Designing a minibinder for an archaeal cupin

How can a small helical protein suit a surface that mixes opposite charges, aromatic rings and exposed backbone? This site on a cupin domain-containing protein from a Candidatus Woesearchaeota archaeon poses that problem. Polar groups give up water when they are covered, so a binder must offer them new partners while also fitting against the rings.

Target sequence: MKKLSLSELNFEERYTYVKNIPFDEKDLNCKGSKFQIVKFKPQTNIKPHYHKKTNEIFYILKGNGAIILNNIKFRCKPDDFFLCEPNDVHEFVNDTNEEFVILIFKTNEEEGDMYWV

Starting binder, 74 residues: QPARRLTRNELAELVLEYFRREGITDSFDSDDIADIVQVLEEAQEYAAEQGEPPLTVDEIRELIRQMVARLRKQ

Here is the predicted structure of the unmutated complex.
């Protein structure tokens, strides 16, 4: 049994975002699964891409950034959530001056399962 | 081969190649590949805007090494 709060997490720096993976595939006992928190920095984006096998759940924890799924733009708010299936083209946009915080849960992830349009 | 601007998918292949060679695919995942590819694409755009020749594959590999080294130092 493990219990964590967001305030306990130490985020690792990346170029566009900071992230922490509270529970990985070893914790979940399921290969290709992870439970991660991503904070997109103000005025950043991830360009459109898709996966051939990976499923993702995006749960919005904080902020009002946008997610574009299959060319449909969704302006997000806290407690919005999305299922992103294989071949769904998705893009993250934080066009605000505040952080955009997303819980990203993945299943069936394989190494190199990332393709751009 | 003559130097040319690489696609995002070609850049991603080079990043993944580097992760595998260095044995760091447990530390860096596909989201981190996406993050790095975007910076590399911006570097390609910058070179073109300055009227410079396209970055060679070897120059891109060196940028990947430097970018990953920076992330690993945190």
């Amino acid at each position: 049994m493990k219990k964590l709060s967001l305030s306990e997490l130490n985020f690792e720096e990346r170029y566009t975002y900071v992230k922490n993976i509270p529970f990985d595939e070893k914790d979940l006992n399921c290969k290709g699964s992870k439970f991660q928190i991503v904070k997109f920095k103000p005025q950043t984006n991830i360009k459109p891409h898709y996966h051939k096998k990976t499923n993702e759940i995006f749960y919005i924890l904080k902020g009002n950034g946008a997610i574009i799924l299959n060319n449909i733009k969704f302006r997000c708010k806290p407690d919005d959530f999305f299922l992103c299936e294989p071949n769904d083209v998705h893009e993250f946009v934080n066009d605000t001056n505040e952080e955009f915080v997303i819980l990203i849960f993945k299943t069936n992830e394989e190494e190199g399962d990332m393709y751009w349009v | 081969q003559p130097a040319r601007r690489l696609t995002r998918n070609e850049l991603a292949e080079l990043v993944l190649e580097y992760f595998r060679r260095e044995g760091i695919t447990d530390s860096f995942d596909s989201d981190d590949i996406a993050d790095i590819v975007q910076v590399l694409e911006e570097a390609q755009e910058y070179a073109a805007e300055q009227g410079e020749p396209p970055l060679t594959v070897d120059e891109i590999r060196e940028l990947i090494r430097q970018m990953v080294a920076r992330l690993r130092k945190q």

Every structure and outcome here is a computational prediction, and none comes from an experiment.

The binder's second helix lies across the site, flanked by contacts from its first and third helices and its loops. Each round edits the working design, meaning the best binder so far. Edited positions always belong to the binder.

1. What happens with D to P at position 35 and Q to K at position 38, both in the second helix? Result: predicted affinity is far lower. D35 had hydrogen bonded to the backbone of target Y15 and T16, and Q38 to that of N45 and K47. The variant cannot be placed reliably. Proline may both forfeit bonds and distort the helix, though the lysine could contribute.

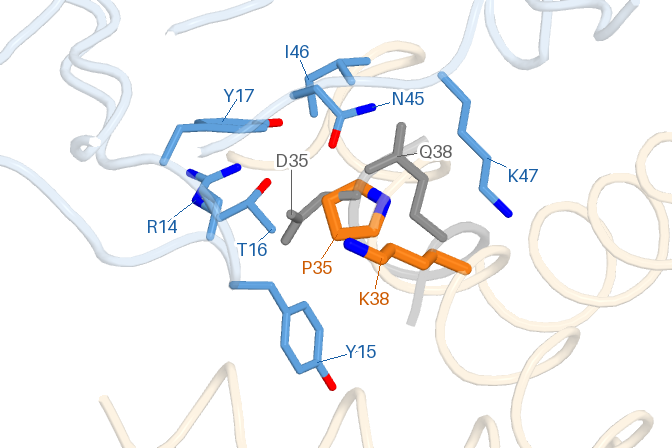
D to P at position 35 and Q to K at position 38 near target Y15, T16, N45 and K47, with old side chains gray, new ones orange and target residues blue. Dashes in these pictures mark polar contacts in a single prediction; some don't hold up in repeat predictions, and the text doesn't count them.

2. How about D to T at position 31 and E to D at position 41, in the same helix? Result: the modelled interface improves, and both edits enter the working design. T31 rests against target Y17 and replaces a salt bridge to target K106 with a hydrogen bond, while binder D29 picks up that salt bridge. Threonine's methyl and hydroxyl plausibly suit a spot between a ring and a charge. D41 makes no lasting contact, but the edits are not tested separately.

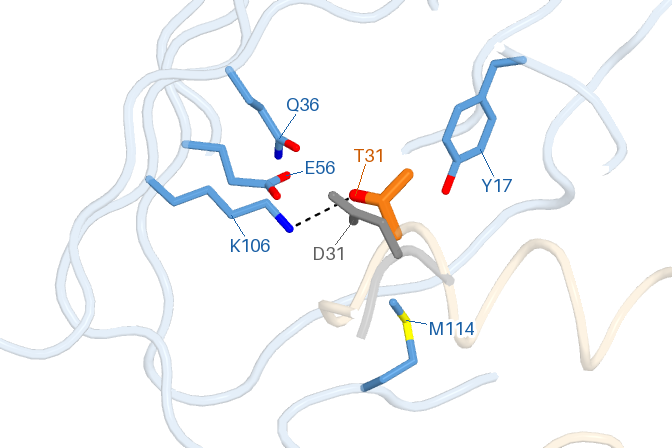
D to T at position 31, with target Y17, Q36 and K106.

3. What if those positions change again, T to Y at position 31 and D to Q at position 41? Result: the variant is predicted to bind much more weakly. Y31 reaches target E56, F92 and I104 but loses the hydrogen bond to K106, and Q41 stays unengaged. Binder S30 and Q38 also lose hydrogen bonds, suggesting that the bulky ring unsettles its neighbours.

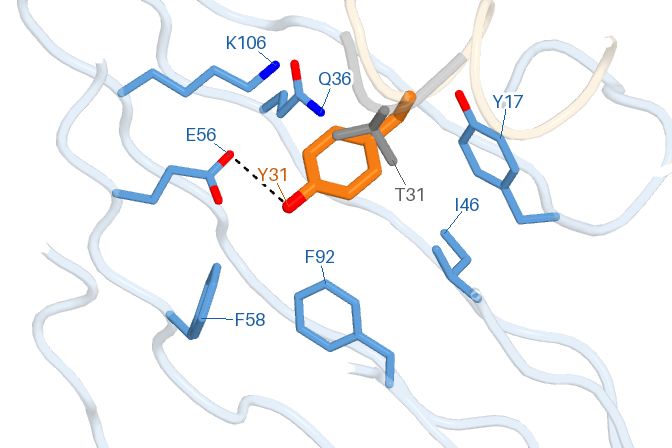
T to Y at position 31, with target Y17, E56, F92 and K106.

4. What follows from F to Y at position 28, in the loop before the second helix, and L to I at position 71, in the third? Result: the pair comes out behind in the prediction. Position 28 still lies against target R14, and position 71 against R14 and Y15, so the contacts do not explain the loss.

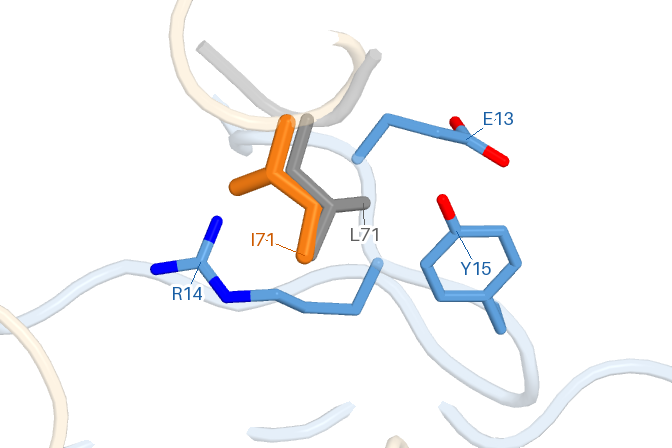
L to I at position 71, with target E13, R14 and Y15.

5. How do D to I at position 35 and L to D at position 71 fare? Result: the modelled interface deteriorates sharply, with no dependable bound arrangement. Isoleucine cannot reproduce aspartate's hydrogen bonds to target Y15 and T16, and D71 puts a charge where leucine covered target R14 and Y15. Either could be responsible.

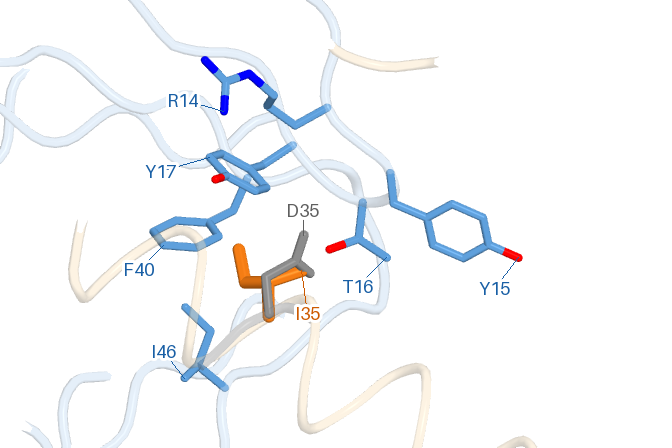
D to I at position 35, with target Y15, T16 and Y17.

6. What about A to G at position 12, in the first helix, with D to A at position 35? Result: the edits are predicted to weaken binding greatly. G12 only grazes target W116, where alanine had packed. A35 still meets target Y17 but loses the hydrogen bonds to Y15 and T16, probably the larger cost.

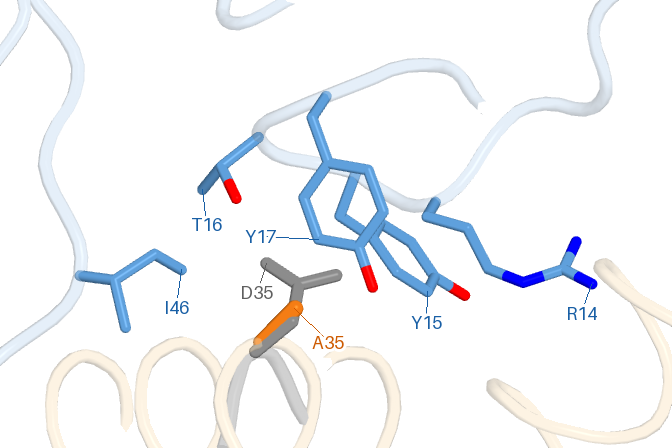
D to A at position 35, with target Y15, T16 and Y17.

7. What comes of F to L at position 28 and D to S at position 35? Result: predicted affinity is much lower. L28 stays against target R14. S35 hydrogen bonds to target R14 and T16 but no longer engages Y15. A short, neutral hydroxyl may be a poor substitute for a carboxylate, although the loop edit may share the blame.

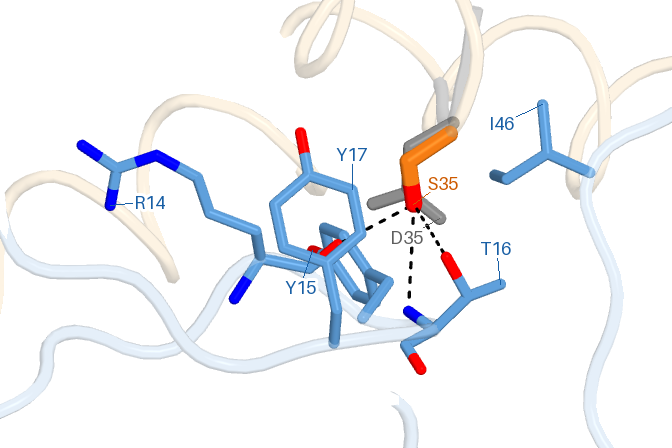
D to S at position 35, with target R14, Y15 and T16.

8. How does the binder take A to E at position 34, in the second helix, with L to I at position 71? Result: it is predicted to bind more weakly. Where alanine touched target M114, glutamate reaches I46 and W116 and hydrogen bonds to H49. Meanwhile binder T31 loses its packing against target Y17. I71 keeps leucine's partners, but it also features in round 4, so the glutamate cannot be singled out.

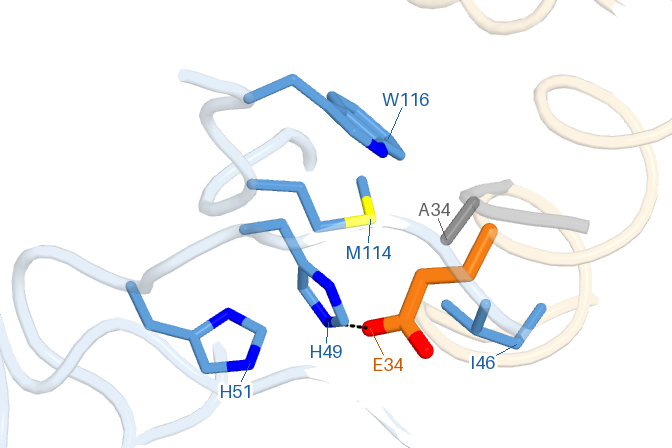
A to E at position 34, with target I46, H49, M114 and W116.

9. What do Q to T at position 38 and E to D at position 42 do to the second helix's contacts? Result: predicted affinity is higher, and both edits are carried forward. T38 keeps the hydrogen bond to the backbone of target K47 while giving up that to N45. Binder D42 and D41 now form salt bridges with K47, where neither position had a stable contact. Gathering acids around this lysine plausibly explains the gain.

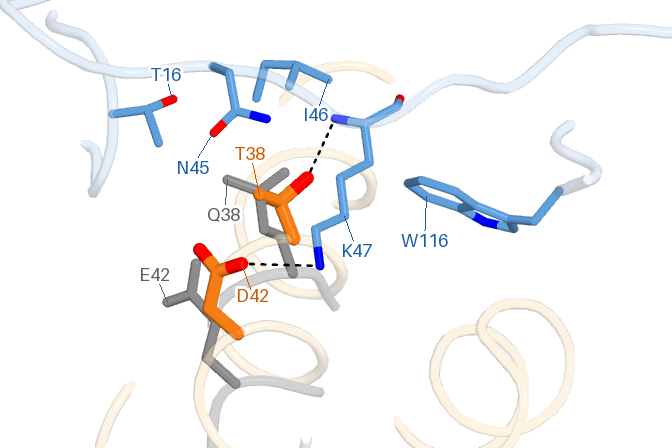
Q to T at position 38 and E to D at position 42, with target N45, I46 and K47.

10. What is the effect of N to K at position 9, in the first helix, and D to Q at loop position 29? Result: the variant falls far behind in the prediction, and its placement is uncertain. N9 had lain against target W116 and bonded to its backbone, while D29 paired with target K19, K34 and K106. Removing an acid from among lysines is likely costly, but both sites change at once.

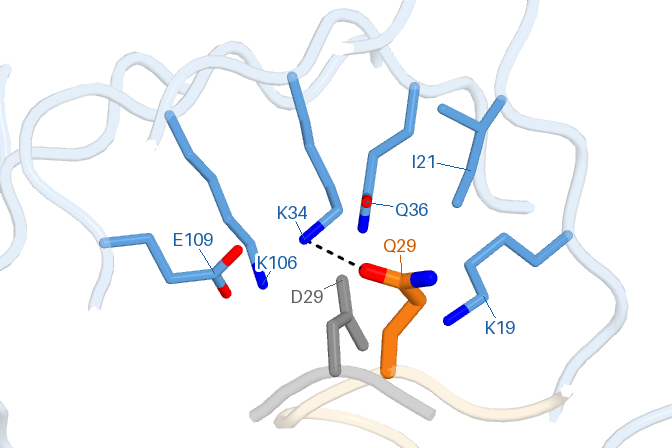
D to Q at position 29, with target K19, K34 and K106.

11. What about F to Q at position 28 and D to S at position 41? Result: the modelled interface deteriorates. Position 28 leaves target R14 for E111, and S41 merely brushes target K47, without the salt bridge. Losing either the ring against arginine or the charge against lysine could account for this.

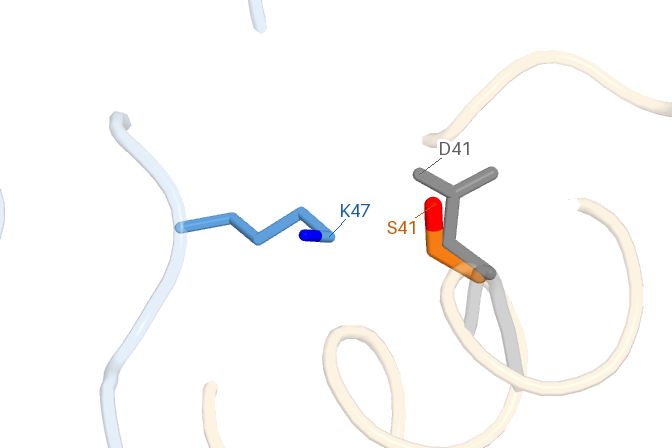
D to S at position 41, with target K47.

12. How do D to E at position 41 and M to R at position 67, in the third helix, play out? Result: binding is predicted to be far weaker, and no trustworthy complex emerges. M67 had nestled against target Y15, and arginine there might be repelled by nearby target R14. E41 keeps the charge that paired with target K47, though its extra length could matter.

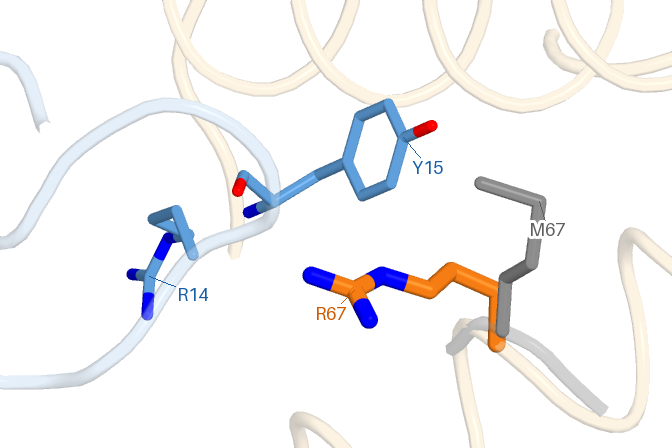
M to R at position 67, with target R14 and Y15.

13. What if the first helix takes R to F at position 8 and L to E at position 16? Result: predicted affinity drops steeply. F8 keeps contact with target K47 and W116 and removes a positive charge beside that lysine, while E16, like leucine, hardly reaches target G112. These contacts explain little, though elsewhere binder R20 loses its salt bridge to target E111.

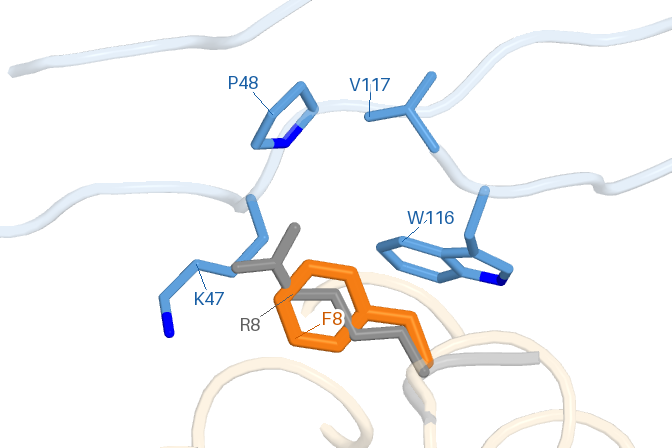
R to F at position 8, with target K47 and W116.

14. What happens in the third helix with R to Q at position 70 and L to E at position 71? Result: the modelled interface deteriorates greatly. Both positions stop packing against target Y15, although E71 hydrogen bonds to its backbone. Binder M67 and Q74 lose hydrogen bonds too. The tyrosine seems to need cover that these polar replacements do not supply.

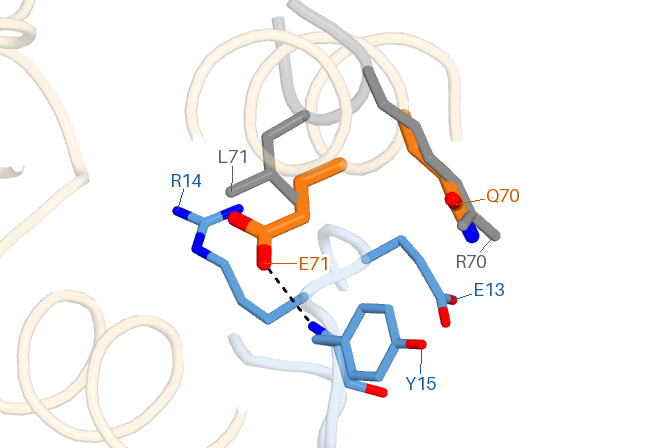
R to Q at position 70 and L to E at position 71, with target E13, R14 and Y15.

15. What follows from D to N at position 29 and Q to L at position 74, the binder's last residue? Result: the pair is predicted to bind much more weakly. N29 keeps the hydrogen bond to target Q36 but loses the salt bridges to K19, K34 and K106. Since asparagine is shaped like aspartate, this points to charge, although L74 also gives up a bond to the backbone of target E13.

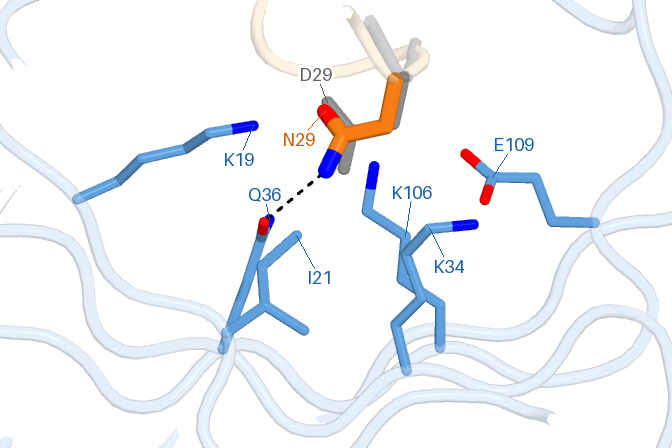
D to N at position 29, with target K19, K34, Q36 and K106.

16. How about R to Q at position 20, in the first helix, and T to N at position 38? Result: the variant comes out far behind in the prediction. N38 adds contacts with target N45 and I46, but Q20 loses the salt bridge to target E111, and binder E45 loses its own to target K47. The lost charge pairs may outweigh the additions.

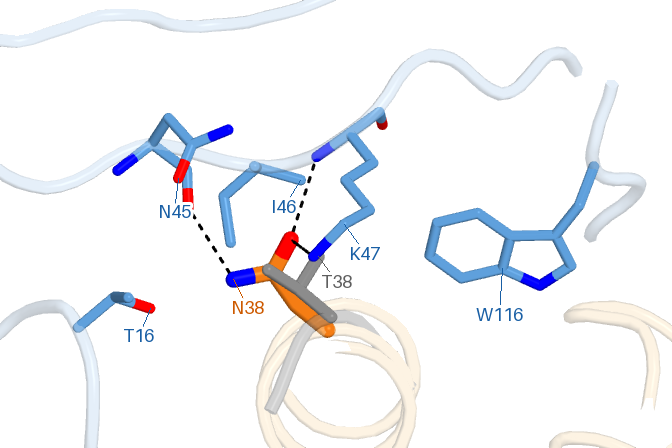
T to N at position 38, with target N45, I46 and K47.

17. What comes of A to G at position 12 and L to I at position 16? Result: the edits are predicted to strengthen binding, and both join the working design. I16 settles against target G112, which leucine only skimmed, while position 12 remains at the edge of target W116. Binder S27 gains hydrogen bonds to target E12, R14 and K19, perhaps through a small shift in seating. G12's presence here suggests that the loss of D35 drove round 6.

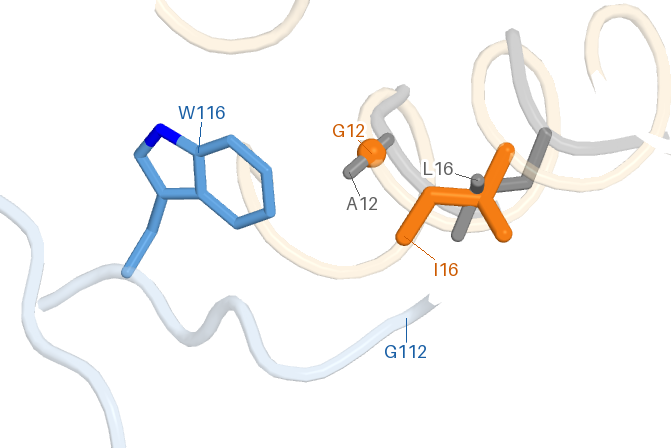
A to G at position 12 and L to I at position 16, with target G112 and W116.

18. What do I to L at position 16 and S to N at position 30, at the start of the second helix, bring? Result: predicted affinity is about the same, and the working design stays. L16 also meets target G112, so that contact does not require isoleucine. N30 exchanges serine's hydrogen bonds with target K106 and E109 for bonds to the backbone of E110 and G112, possibly an even trade.

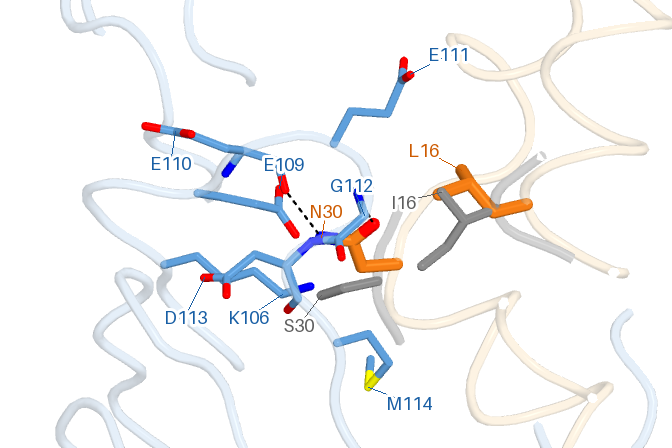
I to L at position 16 and S to N at position 30, with target K106, E109, E110 and G112.

The best design overall comes from round 17 and is predicted to bind far more tightly than the start, with a confidently modelled interface. It carries G12, I16, T31, T38, D41 and D42.

Final sequence: QPARRLTRNELGELVIEYFRREGITDSFDSTDIADIVTVLDDAQEYAAEQGEPPLTVDEIRELIRQMVARLRKQ

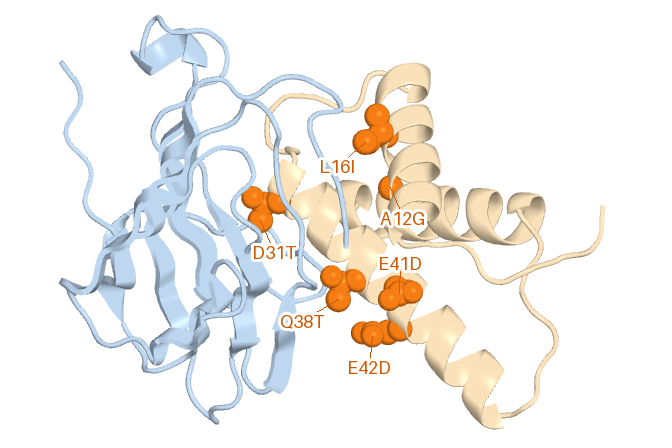
The whole final complex, with the target pale blue, the binder pale orange and side chains that differ from the start as orange spheres.

What does this target want from a binder? The predictions favor an acidic second helix and preceding loop. Binder D29 faces target K19, K34 and K106, binder D32 pairs with target R14 and K19, and binder D35 bonds to the backbone of target Y15 and T16. Small polar side chains suit positions 31 and 38, both threonine in the best design, while binder D41, D42 and E45 gather around target K47.

On the flanks, the predictions favor keeping binder F28 against target R14, and the long or nonpolar side chains of binder M67, R70 and L71 around target Y15. They also favor binder R8 and N9 beside target W116, and binder R20 opposite target E111. Positions 16 and 30 appear to allow similar substitutes.

Because the edits come in pairs, these individual preferences are inferences. They argue against replacing D35, neutralizing D29, putting a large ring at position 31 or adding charge at positions 67 and 71. In these models, new contacts seldom make up for disturbing the established ones.